# Reshaping an antibody interface against a SAP domain-containing protein

Our target was a SAP domain-containing protein from unclassified Candidatus Nanohaloarchaea.

Target sequence: MSLERIKELQQKLDIDDVGQKRYLMYRIFEEVLEEIHEEVPEPENRVKKLQEGNGYPYKLAQDFLTESSTMKKREKLDKMIDYLE

Starting antibody Fv, with heavy (HC) and light (LC) chains each numbered sequentially: VH: DVQLQESGPSLVKPSQTLSLTCSVTGDVIEVRFLSWIRKFPGNRLEYMGFVSYKGNTFYNPSLKSRISITRDTSKNQYYLDLNSVTTEDTATYYCANGRLDYWGQGTLVTVSA VL: DIVLTQSPATLSVTPGNSVSLSCRASQSVQIFLHWYQQKSHESPRLLIKYASLLLSGIPSRFSGSGSGTDFTLSINSVETEDFGMYFCQQASGWLLTFGGGTKLEIK

The predicted pose of the binder on its target:
Amino acid sequence: MSLERIKELQQKLDIDDVGQKRYLMYRIFEEVLEEIHEEVPEPENRVKKLQEGNGYPYKLAQDFLTESSTMKKREKLDKMIDYLE
Amino acid sequence: DVQLQESGPSLVKPSQTLSLTCSVTGDVIEVRFLSWIRKFPGNRLEYMGFVSYKGNTFYNPSLKSRISITRDTSKNQYYLDLNSVTTEDTATYYCANGRLDYWGQGTLVTVSA
Amino acid sequence: DIVLTQSPATLSVTPGNSVSLSCRASQSVQIFLHWYQQKSHESPRLLIKYASLLLSGIPSRFSGSGSGTDFTLSINSVETEDFGMYFCQQASGWLLTFGGGTKLEIK
Repeated sequence: MSLERIKELQQKLDIDDVGQKRYLMYRIFEEVLEEIHEEVPEPENRVKKLQEGNGYPYKLAQDFLTESSTMKKREKLDKMIDYLE
Repeated sequence: DVQLQESGPSLVKPSQTLSLTCSVTGDVIEVRFLSWIRKFPGNRLEYMGFVSYKGNTFYNPSLKSRISITRDTSKNQYYLDLNSVTTEDTATYYCANGRLDYWGQGTLVTVSA
Repeated sequence: DIVLTQSPATLSVTPGNSVSLSCRASQSVQIFLHWYQQKSHESPRLLIKYASLLLSGIPSRFSGSGSGTDFTLSINSVETEDFGMYFCQQASGWLLTFGGGTKLEIK
């Protein structure tokens, strides 16, 4: 999987159905997390980074998951994708 | 939509190598990590490890001297080899993607003399 | 290893009643905790990701809550199709671990 596929899915987020939009956002979120795992070969550090609040991609992941606004979730997802670039 | 299916022998003798194949069909992009999981009698699940799209591997430390997970991207097939098995390796073996949202049907492997 | 302890081991319920299943982690897994259902002779079916995200196609009577070390799967008004095994699983690192399971059975 490459960043290219993630960007293609990101472009499909302009859909009217809120439920389908939110589902696609979670789908993209999971693909971003898998890319981050590929680039972090020591997996035990992920929880530490989130606990310390200074692991930038994991902080964004927490912010995305806890955000209730569909518009704000989209903004946070976009920032996570930007991290991969 | 993607399908995963395990195949291989259902009976293996102690000290032999258990070898299984996971065949992936359909939307193969859904499998960036291919994981192996086994379920022992008594319903205990154990994560065995993965191989990634880029060829990186991770193995459960409890298995690391005995396990090998490999892939053949031209065939969309993934392989599990577990060396020097004992009766304690009797389990149902599953392959799954890295998110564990797509699973094979499982194959029971019995290790018995 | 991160140990996940599920309780109770067996839960007997009359259809129509509600239940809660517990999963406790030996150390914080934050929100990286997922729930599976496994019926006899089937592979595990993912129900909930990230503690509380209900997957598409899963009945709304299922819900999840918790973070850190304490997690709960709730089923409102259990239906006969819900009986089976339930497992929690943590994904806070590469070594994924599963709980020992809770068997949900008819009372």

Every structure, and every verdict on whether a swap helped, hurt or preserved binding, was computed rather than measured.

## The CDR loops facing the target's helices

We began with HC F33L and LC S92A, and the predicted outcome was a loss of binding. HC Phe33 had rested against the target's Glu34 and Glu38, and LC Ser92 against its Val47; residues without a chain label always belong to the target. The mutant could not be placed reliably, so its contacts offered no explanation. The starting design remained the template, our best design so far.

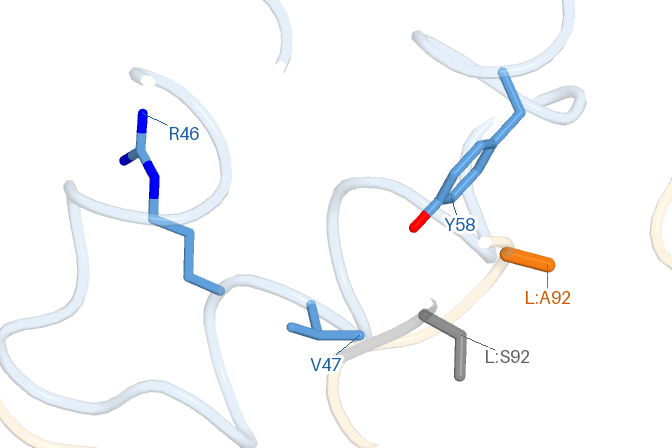
LC S92A near target Arg46, Val47 and Tyr58, with the old side chain gray, the new one orange and the target's residues blue. These views use one predicted model apiece and draw its polar contacts as dashes; the text goes by what most predictions agree on, which may be fewer bonds.

Next came LC S28T with LC I31A, and predicted affinity improved. LC Ser28 had grazed Val47 and Gln51, and LC Ile31 had leaned on Leu65, yet neither replacement held a steady contact. The benefit may have been indirect, since HC Phe33 now reached His37 and HC Lys54 formed a salt bridge with Glu39. This mutant became the template.

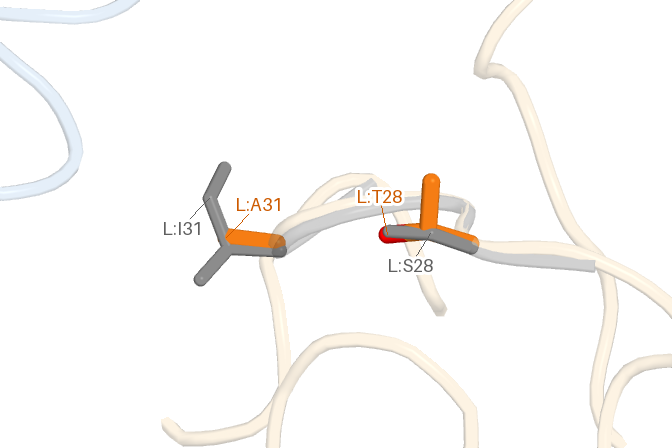
LC S28T and LC I31A, with the old binder laid onto the new pose and no target residue close enough to draw.

With HC F58L and HC R99Y, the binder was predicted to bind far less avidly. HC Phe58 had touched Glu44, and HC Arg99 had formed salt bridges with Glu30 and Glu34. No trustworthy pose emerged, but removing a positive charge from that acidic surface was a plausible cause. We kept the template.

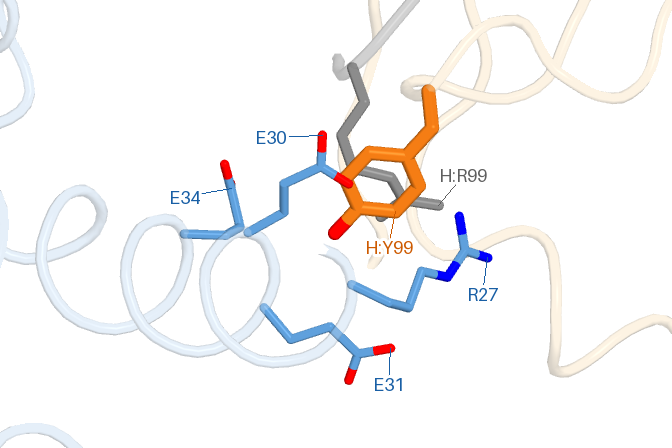
HC R99Y beside target Arg27, Glu30, Glu31 and Glu34.

## Around the target's Val47 and Tyr26

For LC Q30F with LC L53F, the model returned improved binding. LC Gln30 had hydrogen-bonded to Gln62, whereas the new ring lay across Val47, Leu50 and Gln62. LC Phe53 met Tyr23 and Tyr26, as the leucine had. Covering more nonpolar surface probably helped, even though HC Arg99 lost its bridge to Glu30. Both swaps entered the template.

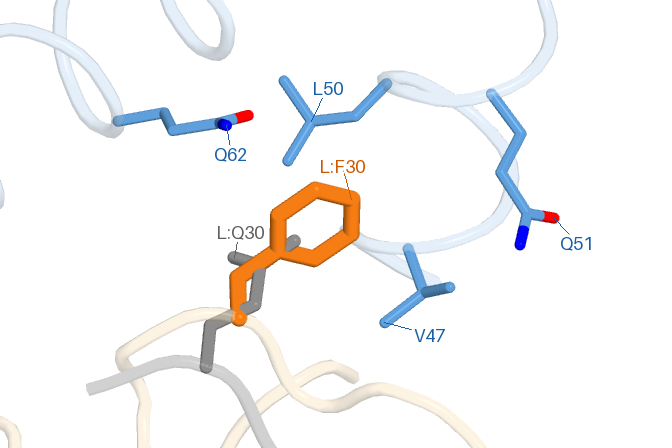
LC Q30F beside target Val47, Leu50, Gln51 and Gln62.

Computed against that template, HC S52M with LC F53S came out strongly negative for binding. The methionine gave up HC Ser52's hydrogen bond to Glu38 and only brushed His37. LC Ser53 kept Tyr26 but let go of Tyr23. Either loss could have mattered, and neither swap was retained.

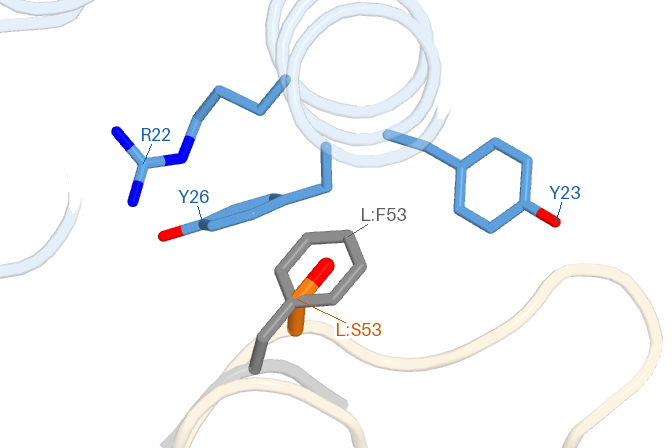
LC F53S beside target Arg22, Tyr23 and Tyr26.

LC S92I with LC W94D was expected to raise affinity. Where serine had packed only against Val47, isoleucine also lay against Arg46 and Tyr58. LC Trp94 had covered His37, Pro43 and Glu44; the aspartate stayed against Glu44 and hydrogen-bonded to the backbone of Asn45 and Arg46. Carboxylates suit exposed backbone amides, which may have offset the repulsion from nearby Glu42. We carried both swaps forward.

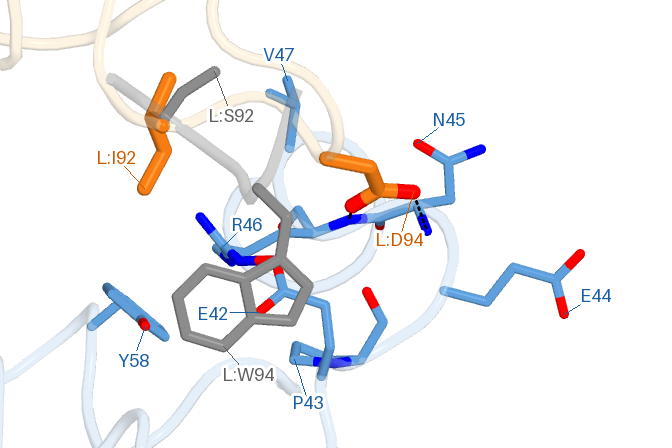
LC W94D and LC S92I near target Glu42 through Val47 and Tyr58, with the old binder laid onto the new pose.

The modelled outcome of LC F30S with LC F53L was weaker binding. LC Phe30 had spanned Val47, Leu50, Gln51 and Gln62, while serine merely skimmed Gln62 and Thr66. LC Leu53 held Tyr26 but lost Arg22 and Tyr23. The smaller side chains apparently covered too little, so both rings stayed.

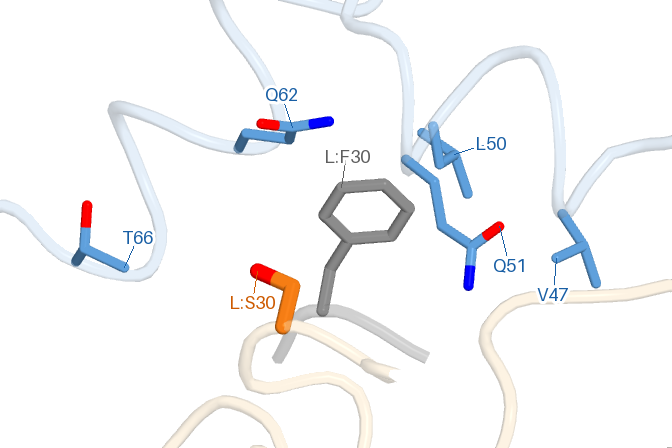
LC F30S beside target Val47, Leu50, Gln51, Gln62 and Thr66.

## The acidic helix and the light chain's footprint

Then came HC S52R with HC Y53W, and computed affinity worsened. Arginine replaced serine's hydrogen bond to Glu38 with a salt bridge, while tryptophan lost tyrosine's faint touch there. HC Phe33 also came away from His37 and Glu38, suggesting that the added bulk disturbed its neighbours. The template stood.

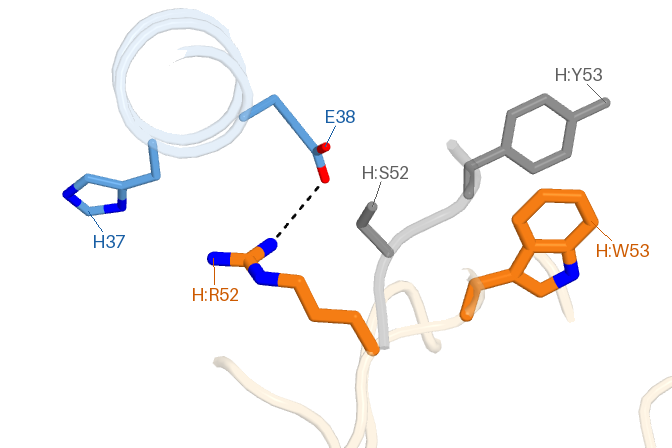
HC S52R and HC Y53W beside target His37 and Glu38.

With LC A31P and LC G93N, the model suggested less avid binding. Proline kept Leu65 and reached Tyr26, but lost alanine's backbone hydrogen bond to Gln62. Asparagine touched Val47, but lost glycine's backbone bond to Arg46. The whole pose shifted, perhaps because both replacements restricted the shapes these loops could take. We kept neither.

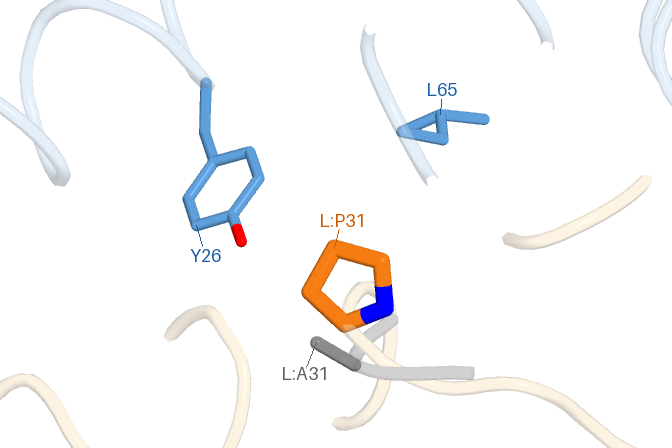
LC A31P near target Tyr26 and Leu65, with the old binder laid onto the new pose.

For HC S52T with LC I92M, the model reported severely impaired binding. Threonine retained a hydroxyl, yet the hydrogen bond to Glu38 disappeared, as did HC Asn56's. Flexible methionine held none of the branched isoleucine's contacts with Arg46, Val47 and Tyr58. Shape seemed to matter even between similar side chains, and the template was unchanged.

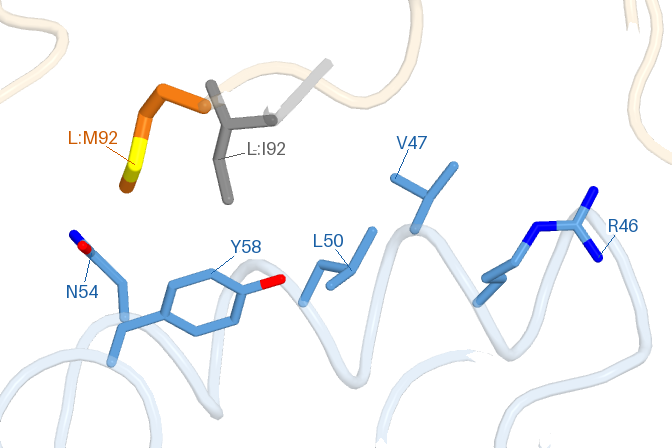
LC I92M beside target Arg46, Val47, Leu50, Asn54 and Tyr58.

Set against the template, HC R32A with LC F53L was computed to be much worse for binding. HC Arg32 had lain along Glu34 and paired with Glu35, whereas alanine touched only Met1. LC Leu53 again kept only Tyr26. Lost charge pairing probably compounded lost packing, and both swaps were dropped.

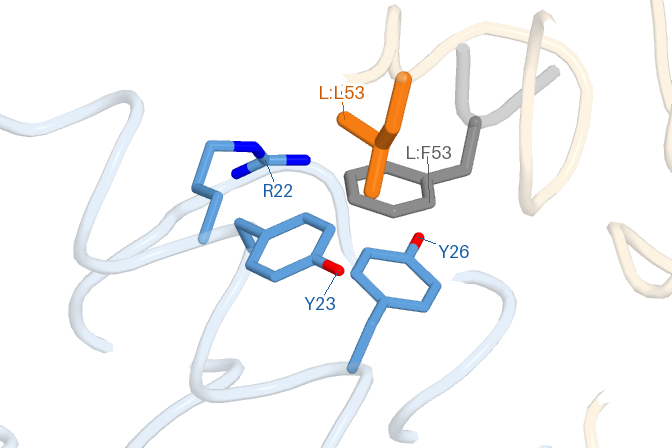
LC F53L beside target Arg22, Tyr23 and Tyr26.

## From the target's His37 to Glu42, and across to Leu65

HC N56K with HC F58Y was expected to increase affinity. HC Asn56 had hydrogen-bonded to Glu38. The longer lysine packed there, bonded to the backbone of His37 and Val40, and formed a salt bridge with Glu42. HC Tyr58 just grazed Glu42, where phenylalanine had made no lasting contact. A positive charge plausibly suited this acidic helix end, though the swaps shared the credit. Both joined the template.

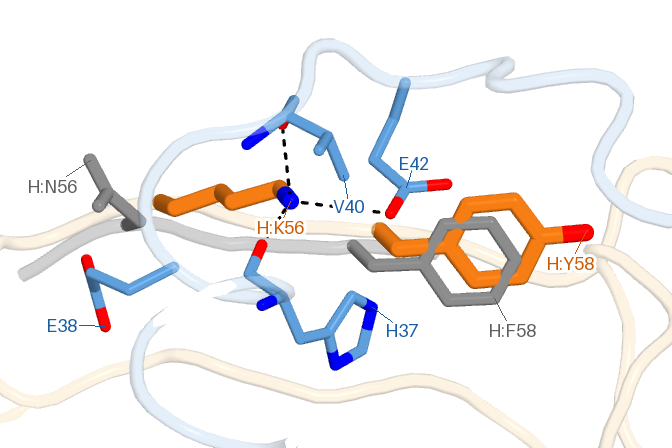
HC N56K and HC F58Y beside target His37, Glu38, Val40 and Glu42.

The predicted result of HC F33H with HC G98R was a drop in binding. HC Phe33 had covered Glu34, His37 and Glu38; histidine engaged only Glu34, albeit with a hydrogen bond. Glycine had scarcely reached Glu34, while arginine settled against His37, possibly displacing HC Phe50, which lost that contact. We stayed with the template.

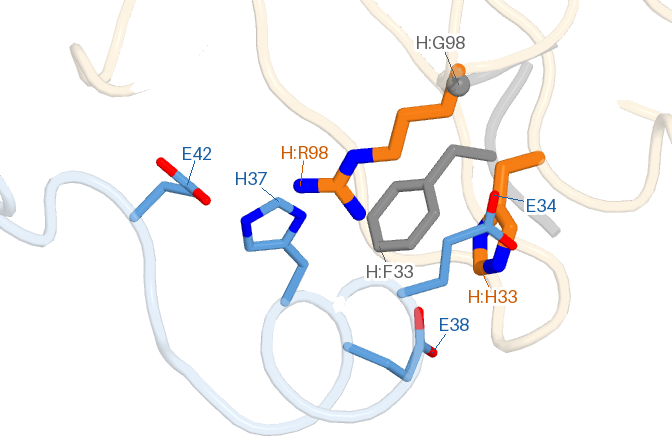
HC F33H and HC G98R beside target Glu34, His37, Glu38 and Glu42.

Next was HC F33H with LC F32L, and modelled affinity fell sharply. This time histidine kept none of HC Phe33's contacts, and LC residue 32 moved from Leu65 to Tyr58. HC Ser52 also lost its bond to Glu38, so the hold on the acidic helix appeared to loosen. Neither swap survived.

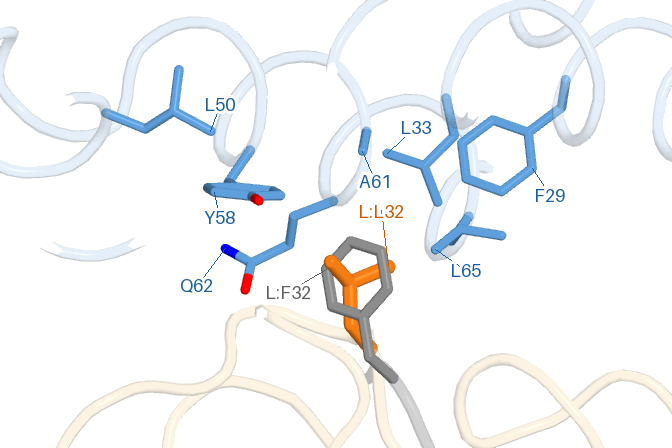
LC F32L among target residues including Phe29, Leu33, Tyr58 and Leu65.

With HC K56N and LC F32L, the binder was predicted to bind about as before. Asparagine traded lysine's backbone bonds and Glu42 bridge for a hydrogen bond to Glu38. Leucine kept Leu65 and added Tyr26. New hydrogen bonds from LC Gln27 and LC Thr28 to Gln51 may have compensated. Neither replaced residue looked indispensable, but the template remained.

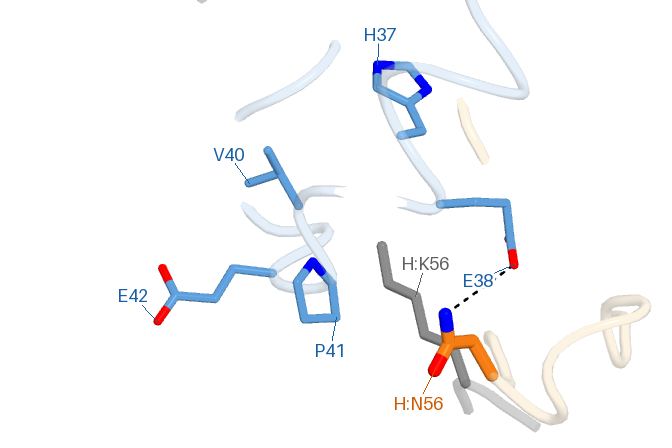
HC K56N beside target His37, Glu38, Val40, Pro41 and Glu42.

For LC F32L with LC L55M, the model gave greatly weakened binding. LC Leu32 still met Leu65, and methionine brushed Tyr23 from a position previously out of contact. Those local changes hardly explained the result, although farther away HC Phe33 and HC Phe50 both left His37. We discarded this mutant.

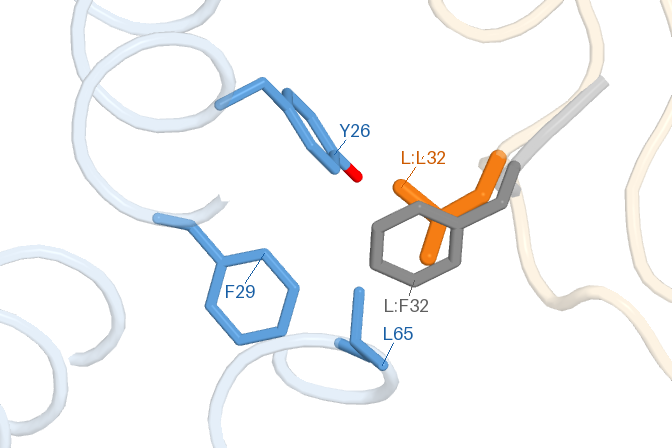
LC F32L near target Tyr26, Phe29 and Leu65, with the old binder laid onto the new pose.

Computed against the template, HC F33H with LC L55M was negative for binding. Histidine touched Glu34 and hydrogen-bonded to Glu38, while methionine again only skimmed Tyr23. Like every histidine tried at HC position 33, this one missed His37, which suggested that phenylalanine's broader packing was worth more than a polar bond. The template held.

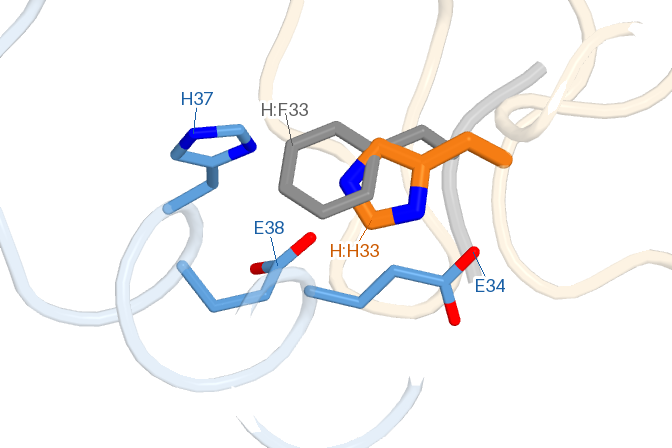
HC F33H beside target Glu34, His37 and Glu38.

LC F53L with LC D94W was expected to lower affinity. Leucine lost Tyr23 once more. Tryptophan found His37, Pro41 and Glu42, but surrendered aspartate's bonds to the backbone of Asn45 and Arg46. Its added surface apparently did not repay the combined losses, and neither reversion was kept.

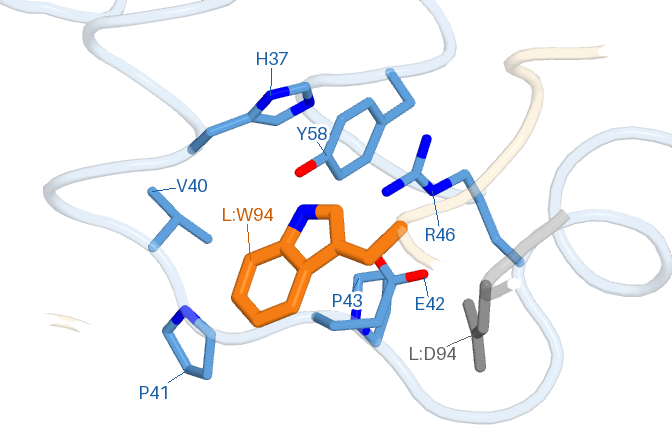
LC D94W among target residues including His37, Pro41, Glu42 and Arg46.

## The whole interface

The best design carried HC N56K and F58Y, together with LC S28T, Q30F, I31A, L53F, S92I and W94D. It was predicted to bind far better than the start, and its interface was modelled with confidence.

Final sequence: VH: DVQLQESGPSLVKPSQTLSLTCSVTGDVIEVRFLSWIRKFPGNRLEYMGFVSYKGKTYYNPSLKSRISITRDTSKNQYYLDLNSVTTEDTATYYCANGRLDYWGQGTLVTVSA VL: DIVLTQSPATLSVTPGNSVSLSCRASQTVFAFLHWYQQKSHESPRLLIKYASFLLSGIPSRFSGSGSGTDFTLSINSVETEDFGMYFCQQAIGDLLTFGGGTKLEIK

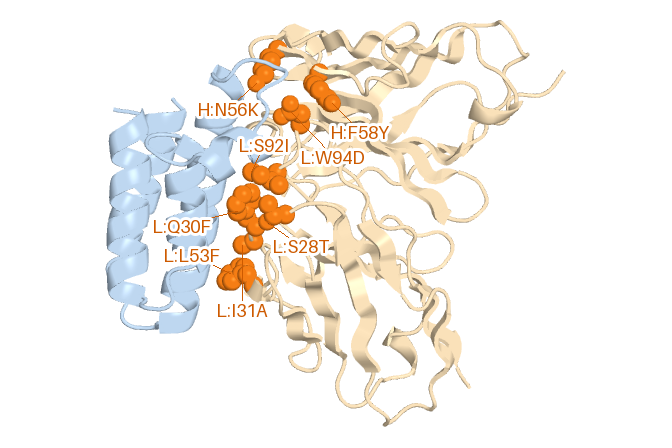
The final complex, with the target pale blue, the binder pale orange and side chains that differ from the start as orange spheres.

So what did this target want? Because the swaps came in pairs, each preference was an inference. Along the acidic stretch from Glu30 to Glu42, the predictions favored positive side chains: HC Arg32 at Glu35, HC Arg99 at Glu34 and, less certainly, HC Lys56 at Glu42. Among those charges, they favored HC Phe33 against His37, and a small hydrogen-bonding residue, HC Ser52, at Glu38.

On the light chain, they favored nonpolar coverage: LC Phe30 over Val47 and Leu50, branched LC Ile92 against Val47 and Tyr58, and LC Phe53 against Tyr23 and Tyr26. Small LC Ala31 and LC Gly93 supplied backbone hydrogen bonds, while LC Asp94 engaged the target's backbone at Asn45 and Arg46. Phenylalanine was the safer choice at LC position 32, although leucine was tolerated in one pairing.

The predictions argued against enlarging HC Ser52, removing either of those arginines, shrinking the contacting phenylalanines or replacing LC Ile92 with methionine. Above all, they rarely favored a new salt bridge or hydrogen bond when the packing around His37 and Glu38 was lost along with it.